The site considered here on CbbO, a Rubisco activation protein from Acidithiobacillus caldus, posed a problem of mixed chemistry. Aromatic and aliphatic side chains on its helices lay beside loops carrying acidic and other polar groups, so a binder had to cover greasy surface without stranding charges away from water.

The target sequence was: MYLYLIALWGKPFDLAAMPATNPGATDRPCIDRTYIRLPSEMTQQGHVTAQEVYIASAVHAAARRMDSQPLRPKTLSARQRYLIELVEDARVEYLTFLRFPRLRQLWLDLHPSMPPDPTPFATLMWRLSRGLLELEISTDDDFLVRKAIALFQENSCETDGVAVSREIGLRLAQDIGQMRLPMNEDGLPTGAIYRDDNQHLWLE

The starting binder, a nanobody, was: QVQLQESGGGLVQAGGSLRLSCAASGNILSGHTNGWYRQAPGKEREFVAAIARKGKTIYADSVKGRFTISRDNAKNTVYLQMNSLKPEDTAVYYCASLLYGYWGQGTQVTVSS

This is the structural model for those sequences.
Amino acid sequence: MYLYLIALWGKPFDLAAMPATNPGATDRPCIDRTYIRLPSEMTQQGHVTAQEVYIASAVHAAARRMDSQPLRPKTLSARQRYLIELVEDARVEYLTFLRFPRLRQLWLDLHPSMPPDPTPFATLMWRLSRGLLELEISTDDDFLVRKAIALFQENSCETDGVAVSREIGLRLAQDIGQMRLPMNEDGLPTGAIYRDDNQHLWLE
Amino acid sequence: QVQLQESGGGLVQAGGSLRLSCAASGNILSGHTNGWYRQAPGKEREFVAAIARKGKTIYADSVKGRFTISRDNAKNTVYLQMNSLKPEDTAVYYCASLLYGYWGQGTQVTVSS
């Protein structure tokens, strides 16, 4: 893995294993000041091997560190932060697969058509995430998914860093709030297994 | 079916220049993200340059300062200006419309010492 990241970006990243996970707490990749931390054991996902899941996770976290900039959470609701995170995940992946096109299919293979716990809200979030990877090839006809793709494909998504994700995320959060979809008691849904927990995005 | 076609490749001496063009039969270059990639014999295809919707450019470190990607939206054409060519730049060069998943057939660039 270390040599793979050097090959992609020409610089090393400090990788560490996470401790054994608590069932139901978190088994997601995370980023701290020093390390990209990955679960020590990855599970095969359909036809995606455990090694490929590990690569997808490591490369996403490296892309986050390379291309993301932190935001202050003050004045933002949990829904607003969630949608900003969703768009920022897609933005850093987009910038990365411009350089390494085969990563797009790997990440798409880790976004199957349905989420693991399909509530109406979780399903819409999953469709948004998948749609932002698919872009022009998306066949999703949901109005909000089409709107998200259109906003993302404007050049501002490619040039202005995290501020673009904030702007788009806030617009999507407003529309979703007007839909008044029921939310799970356990809070906001988790994204695809390879994506980090987004804690590094926020300045506290 | 939409197609991409590269042109402008050829044989050039080290230190020389070439300009590659990529034209499309459909409107898949103007206003979208496009890229140039290359593959030397026995090597993996590698990234060279990309140009975003509003014209921001991204380059591989090995070509920064020597290569320039540009786009003419009116002509639906993407260019790669290659200056100060080195033998290490010898490869087949491919253009791509990444959002649509279209790739050209490639154009050979050979840089002699």
């Amino acid at each position: 893995m270390y040599l793979y990241l050097i090959a992609l970006w020409g610089k090393p990243f400090d990788l560490a294993a996470m401790p054994a996970t608590n069932p139901g707490a978190t088994d997601r990749p995370c980023i701290d000041r020093t390390y990209i931390r990955l679960p020590s054991e990855m599970t095969q996902q359909g036809h995606v091997t455990a090694q490929e899941v590990y690569i997808a996770s490591a490369v996403h976290a490296a892309a986050r560190r390379m291309d993301s900039q932190p935001l202050r959470p003050k004045t933002l609701s949990a829904r607003q932060r969630y949608l900003i995170e969703l768009v920022e995940d897609a933005r850093v992946e987009y910038l990365t697969f411009l350089r390494f096109p085969r990563l797009r299919q790997l990440w798409l293979d880790l976004h199957p058509s349905m989420p693991p716990d399909p509530t109406p809200f979780a399903t819409l979030m999953w469709r948004l995430s998948r749609g932002l990877l698919e872009l022009e090839i998306s066949t999703d006809d949901d109005f909000l998914v089409r709107k998200a793709i259109a906003l993302f494909q404007e050049n501002s998504c490619e040039t202005d860093g995290v501020a673009v994700s904030r702007e788009i995320g806030l617009r999507l959060a407003q529309d979703i709030g007007q839909m008044r979809l029921p939310m799970n008691e356990d809070g906001l849904p988790t994204g695809a297994i390879y994506r980090d927990d987004n804690q590094h995005l926020w300045l506290e | 079916q939409v197609q991409l076609q590269e042109s402008g490749g050829g044989l050039v001496q080290a230190g020389g220049s070439l300009r590659l063009s990529c034209a499309a039969s459909g409107n898949i270059l103007s206003g979208h993200t496009n890229g140039w990639y290359r593959q030397a014999p026995g090597k993996e295809r590698e990234f060279v340059a990309a140009i975003a919707r509003k014209g921001k450019t991204i380059y591989a470190d090995s070509v920064k300062g020597r290569f320039t990607i540009s786009r003419d939206n009116a002509k639906n054409t993407v260019y790669l200006q290659m200056n100060s060519l080195k033998p290490e730049d010898t490869a087949v060069y491919y253009c791509a419309s990444l959002l649509y998943g279209y790739w050209g057939q490639g154009t050979q660039v050979t840089v002699s010492s």

Residues are numbered sequentially along each chain, not by an antibody scheme. All structures and binding effects described here were predicted, not measured.

At the outset, the nanobody's framework lay against a helical patch: its Tyr37 hydrogen-bonded to the backbone of target Leu98, its Phe47 met target Arg99, and its Trp103 met target Pro101. The binding loops, CDR1 to CDR3, reached the neighbouring surface. This design served as the first lead.

When the binder was edited by p.Thr33Leu/p.Ala52Arg/p.Leu98Tyr, it was predicted to bind far less strongly. No reliable binding arrangement emerged. In CDR1, Thr33 had hydrogen-bonded to target Tyr94, which a leucine side chain cannot do. CDR2 Ala52 had only grazed target Glu158, while CDR3 Leu98 had rested on the target's Leu98 and Pro101. Larger residues may have crowded these positions, but no single substitution could be blamed.

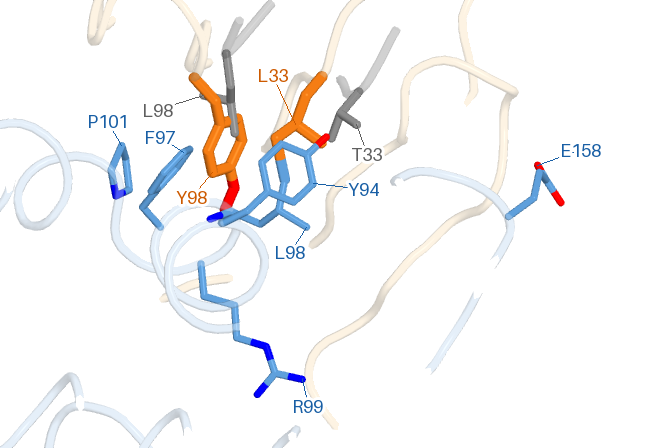
p.Leu98Tyr and p.Thr33Leu near target Tyr94, Leu98 and Pro101, with old side chains in gray, new ones in orange and target residues in blue. Throughout, dashed lines are the polar contacts of just the one model drawn; the description keeps to bonds found in a majority of the models.

With p.Leu98Glu/p.Leu99Ser applied, predicted binding was greatly reduced, and the variant could not be placed with confidence. The two CDR3 leucines had covered target Leu98, Pro101, Leu135 and Glu136. A carboxylate and a small hydroxyl probably made poor replacements on this largely nonpolar surface.

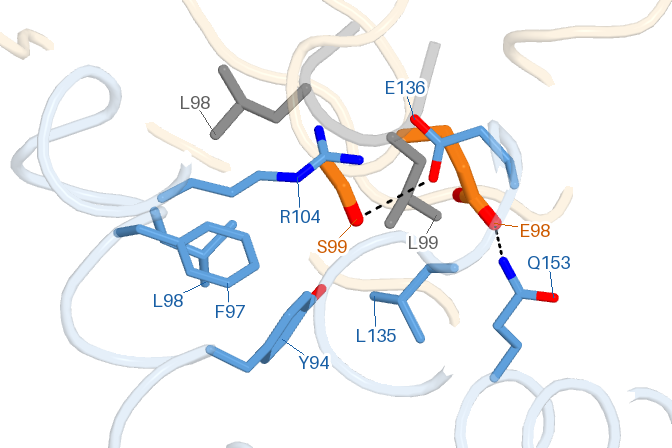
p.Leu99Ser and p.Leu98Glu, with target Phe97, Leu98, Leu135 and Glu136.

The p.Arg53Lys variant looked, in the model, like a better binder than the current lead, and took its place. In CDR2, the arginine had lain against target Gln153. The lysine kept that contact and also reached target Glu136, to which binder Thr33 gained a hydrogen bond. Since both residues are positive, the slimmer shape of lysine was a likelier explanation than charge.

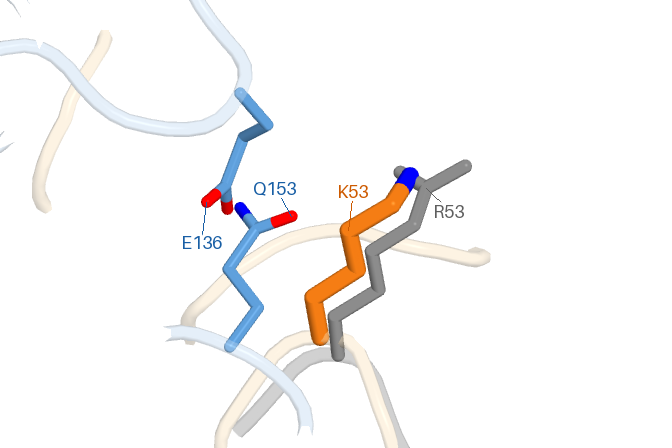
p.Arg53Lys beside target Glu136 and Gln153, with the old binder laid onto the new pose.

Carrying p.His32Asn/p.Ile58Tyr/p.Leu99Phe, the binder was expected to bind more readily, and all three substitutions were kept. CDR1 position 32 only brushed target Glu136, before and after. In CDR2, Ile58 had touched target Leu98, whereas the tyrosine also covered Tyr94 and Leu95. Binder Phe99 retained the leucine's contacts with target Phe97, Arg104, Leu135 and Glu136, giving up Ile137 but adding Tyr94 and Glu134. Broader coverage by the two rings plausibly helped, although their contributions were not separated.

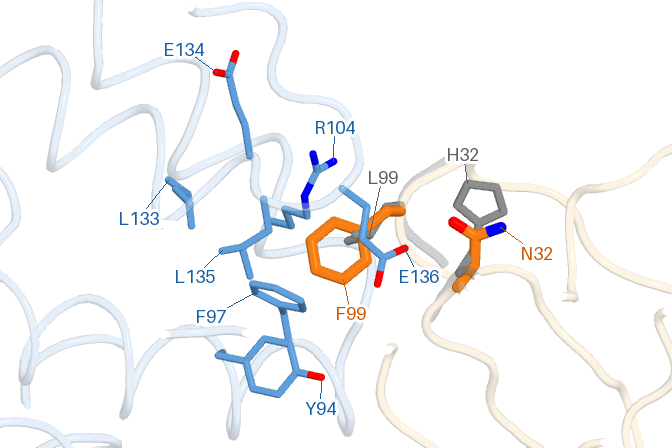
p.Leu99Phe and p.His32Asn, with target Tyr94, Phe97, Arg104 and Leu133 to Glu136.

In a word, the prediction for p.Lys54Ala/p.Phe99Leu/p.Tyr100Asp was neutral, so the current lead stayed. CDR2 Ala54 kept the lysine's contact with target Glu154 but not Gln153. Binder Leu99 covered less than the ring had, yet made a backbone hydrogen bond to target Arg104. CDR3 Asp100 scarcely reached target Ile137, on which the tyrosine had rested. Binder Thr33 traded its hydrogen bonds to target Glu136 for one to Tyr94. Gains and losses may have cancelled.

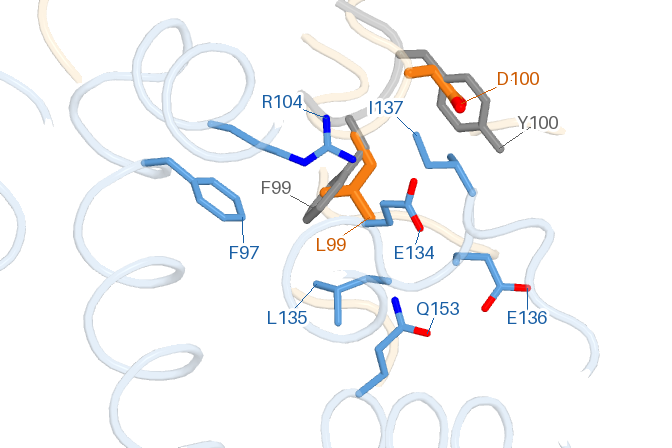
p.Phe99Leu and p.Tyr100Asp, with target Phe97, Arg104, Leu135 and Ile137.

The p.Thr33Glu/p.Lys53Ser variant was predicted to leave the binder less able to bind, and was set aside. Binder Glu33 kept a backbone hydrogen bond to target Glu136 and bonded to Tyr94, but it put a negative charge near Glu136, where the threonine side chain had made a hydrogen bond. Binder Ser53 bonded to target Gln153 but lost the lysine's contact with Glu136. Repulsion may have outweighed the gains, which included a salt bridge from framework Lys64 to target Glu158.

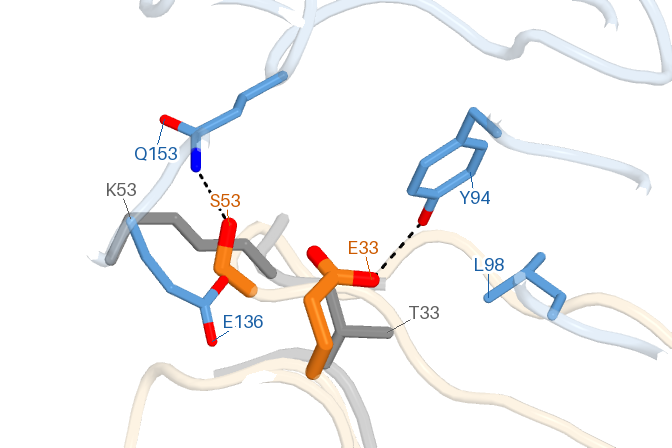
p.Thr33Glu and p.Lys53Ser, with target Tyr94, Glu136 and Gln153.

Once edited by p.Tyr58Lys/p.Leu98Asn/p.Phe99Tyr, the binder was expected to bind much less strongly, and no dependable pose was found. Binder Tyr58 had covered target Tyr94, Leu95 and Leu98, binder Leu98 had touched Pro101, and binder Phe99 had sat among Phe97, Leu135 and their neighbours. Each substitution made one of these hydrophobic contacts more polar, which perhaps raised the cost of shedding water.

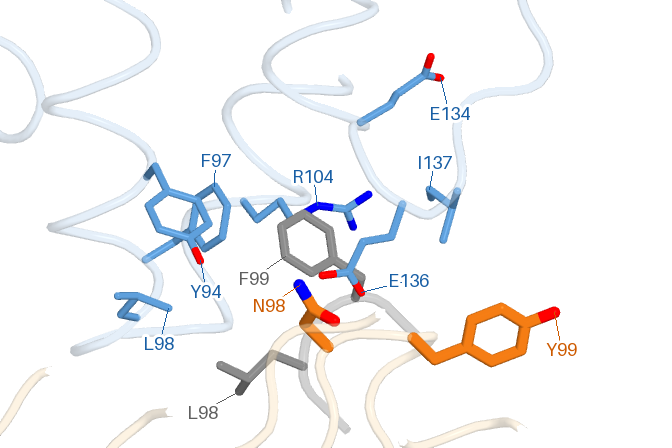
p.Phe99Tyr and p.Leu98Asn near target Tyr94, Phe97, Leu98 and Arg104, with the variant laid onto the earlier design's pose.

With p.Lys54Glu/p.Tyr100Ile in place, modelled binding was reduced, and the current lead stood. Binder Glu54 still met target Gln153 but no longer Glu154, as might be expected of two acids, and binder Lys53 lost Gln153. Binder Ile100 made only glancing contact with target Ile137. Shortening position 100 and removing the charge at 54 had been tolerated in the neutral variant, so the added acid was the more likely cause.

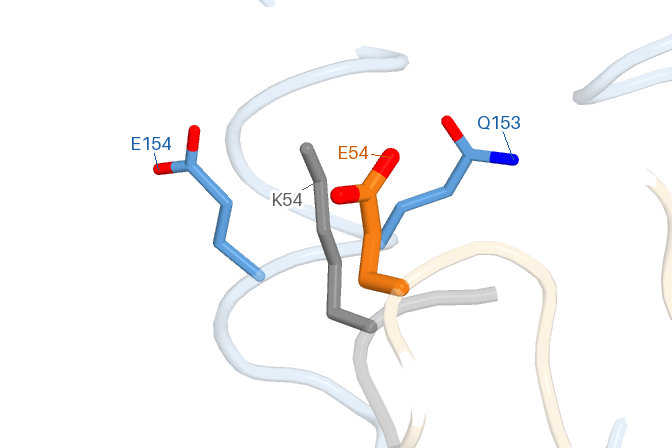
p.Lys54Glu beside target Gln153 and Glu154.

The p.Phe99Tyr/p.Tyr100Trp variant looked like a far worse binder by prediction, with no trustworthy complex. Binder Phe99 had been surrounded by target residues, including Arg104 and Glu134 to Glu136, which may have left no room for a hydroxyl. Tryptophan might equally have been too bulky where binder Tyr100 had met target Ile137.

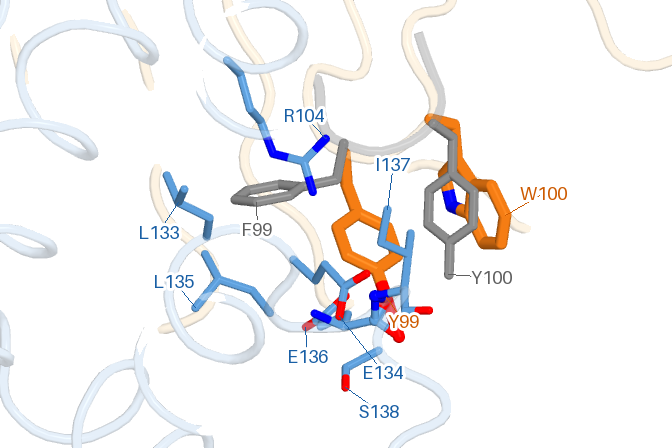
p.Phe99Tyr and p.Tyr100Trp, with target Arg104 and Leu133 to Ser138.

Bearing p.Lys53Arg/p.Phe99Leu, the binder was predicted to bind far less readily, and its position became uncertain. These reversions removed the lysine that met target Glu136 and Gln153 and the ring that reached target Tyr94 and Glu134. Yet both restored residues had been in the starting design, and binder Leu99 had appeared in the neutral variant. The contacts did not explain so large a loss.

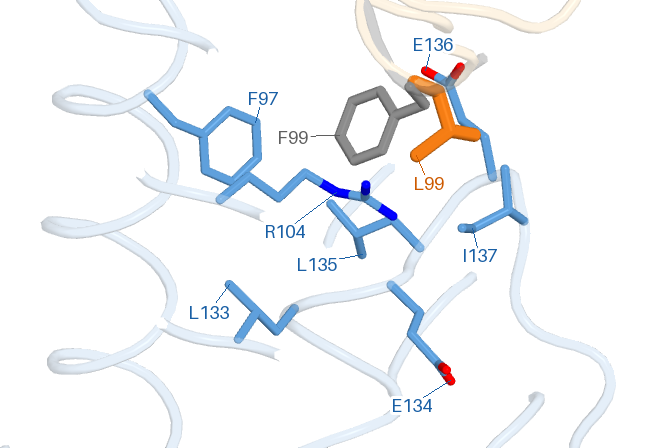
p.Phe99Leu near target Phe97, Arg104 and Leu135, with the variant laid onto the earlier design's pose.

The computed verdict on p.Leu98Ile/p.Gly101Asp was, in a word, better, and it became the current lead. Binder Leu98 had rested on target Pro101, whereas the isoleucine only skimmed target Leu98. CDR3 position 101 had no stable target contact in either form, and binder Lys53 loosened from target Glu136 and Gln153. The contacts offered no reason for the gain, though a change in the loop's preferred shape was conceivable.

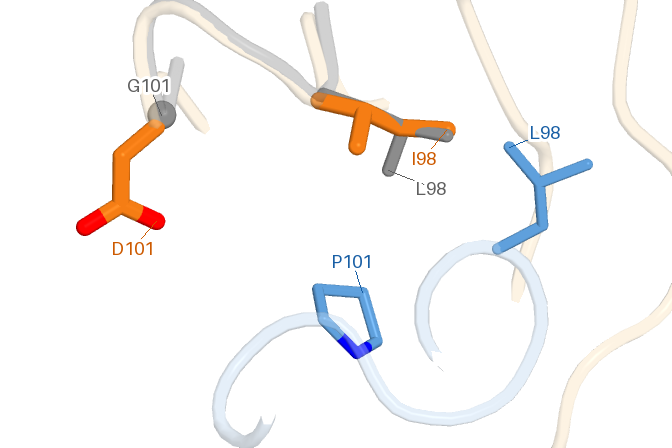
p.Leu98Ile and p.Gly101Asp, with target Leu98 and Pro101.

The p.Thr33Arg/p.Lys53Ser/p.Tyr100Trp variant was expected to leave the binder much less able to bind, and it yielded no convincing pose. Binder Thr33 had bonded to target Glu136 through both backbone and side chain. Arginine offered a complementary charge but perhaps too much length. Binder Lys53 had by then been only lightly engaged, while tryptophan again replaced the tyrosine on target Ile137, so the cause remained ambiguous.

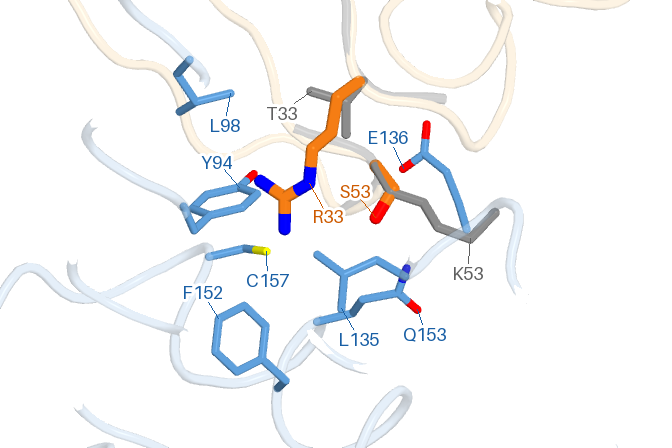
p.Thr33Arg and p.Lys53Ser near target Tyr94, Glu136 and Gln153, with the variant laid onto the earlier design's pose.

Edited by p.Asn32Lys/p.Lys56Phe, the binder was predicted to bind more strongly, and both substitutions were carried forward. Binder Lys32, like the asparagine, only grazed target Glu136. In CDR2, Lys56 had touched target Glu158, whereas the phenylalanine lay along Glu154, Asn155 and Ser156. Binder Lys54 also gained a salt bridge to target Glu154. A flat ring can rest on a polar loop, and the added positive charge at 32 may also have suited the acidic surroundings.

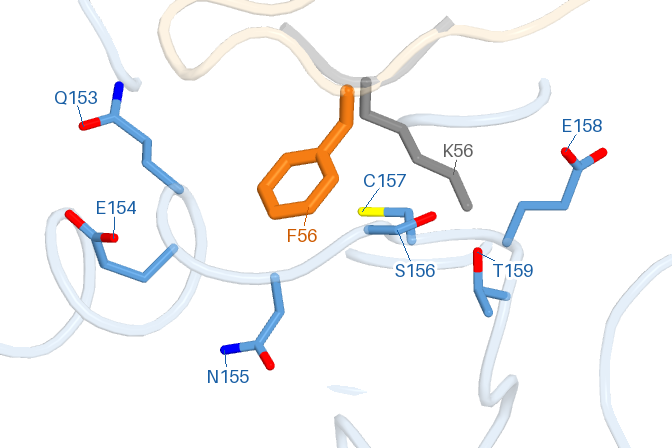
p.Lys56Phe beside the target stretch from Gln153 to Thr159.

With p.Tyr58Leu/p.Tyr100Asp applied, predicted binding was reduced, and neither substitution was kept. Binder Leu58 still touched target Leu98 and Glu158, but lost Tyr94, Leu95 and the tyrosine's hydrogen bond to the Cys157 backbone. Binder Asp100 hardly reached target Ile137, and binder Phe99 lost its backbone bond to target Arg104. Because Asp100 had also featured in the neutral variant, suspicion fell mainly on position 58.

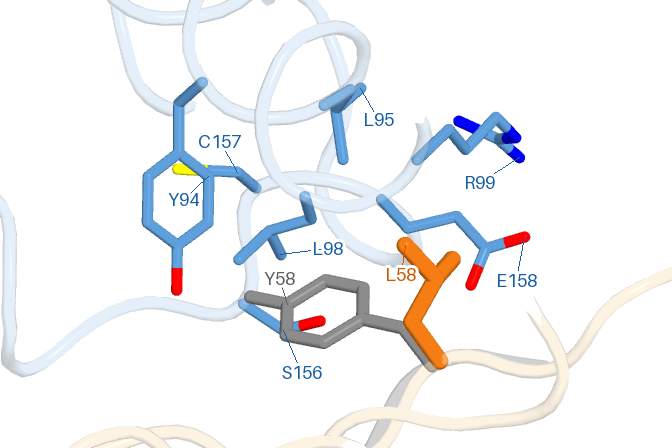
p.Tyr58Leu, with target Tyr94, Leu95, Leu98, Cys157 and Glu158.

The p.Ile98Asp variant looked like a far worse binder in the model and was not adopted. The pose shifted, and the aspartate brushed target Ile137 instead of target Leu98. Binder Phe99 lost its bond to target Arg104 and its contact with Glu134, while binder Tyr100 left Ile137. This lone substitution showed that a residue with little direct contact could still matter, probably because a charge was hard to accommodate beside the hydrophobic patch.

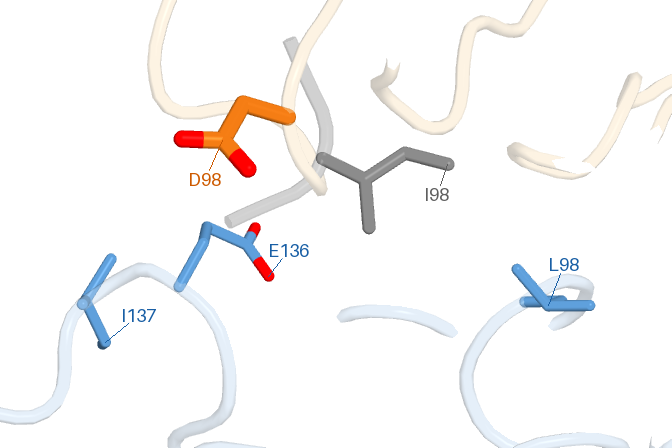
p.Ile98Asp, with target Leu98, Glu136 and Ile137.

The best design overall carried p.His32Lys/p.Arg53Lys/p.Lys56Phe/p.Ile58Tyr/p.Leu98Ile/p.Leu99Phe/p.Gly101Asp. It was predicted to bind far better than the starting nanobody, with a confidently modelled interface.

Its sequence was: QVQLQESGGGLVQAGGSLRLSCAASGNILSGKTNGWYRQAPGKEREFVAAIAKKGFTYYADSVKGRFTISRDNAKNTVYLQMNSLKPEDTAVYYCASIFYDYWGQGTQVTVSS

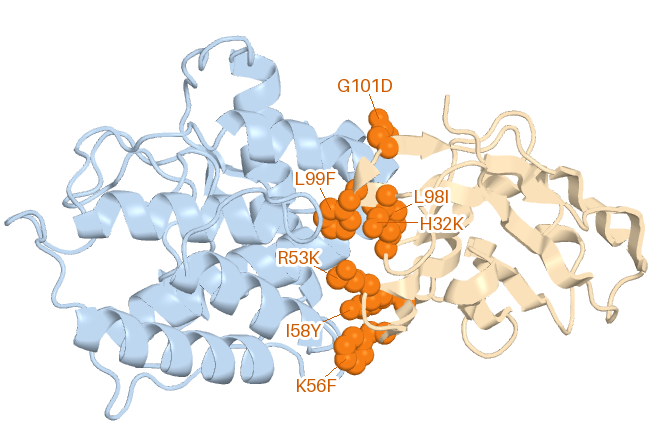
The whole final complex, with the target in pale blue, the binder in pale orange and side chains that differ from the start as orange spheres.

Taken together, the predictions favored a hydrophobic centre with well-matched polar groups around it. Binder Tyr58 covered target Tyr94, Leu95 and Leu98 while bonding to the Cys157 backbone, and binder Phe99 sat among target Tyr94, Phe97, Arg104 and Glu134 to Glu136. Binder position 98 did best with an aliphatic side chain. Framework Tyr37, Phe47 and Trp103, never varied, covered the target around Leu98, Arg99 and Pro101.

Along the target's loops, the favored binder offered a small hydroxyl at position 33 for Glu136, a ring at 56 for Glu154 to Ser156, and tyrosine at 100 for Ile137. Lysine was preferred to arginine at binder position 53, and lysines at 54 and 64 paired with target Glu154 and Glu158.

The predictions argued most directly against an acid at binder position 98. With less certainty, because these substitutions came in combination, they also disfavored other polar residues at 98, acids at 33 or 54, leucine or arginine at 33, loss of the ring at 58, serine or tyrosine at 99, and tryptophan at 100.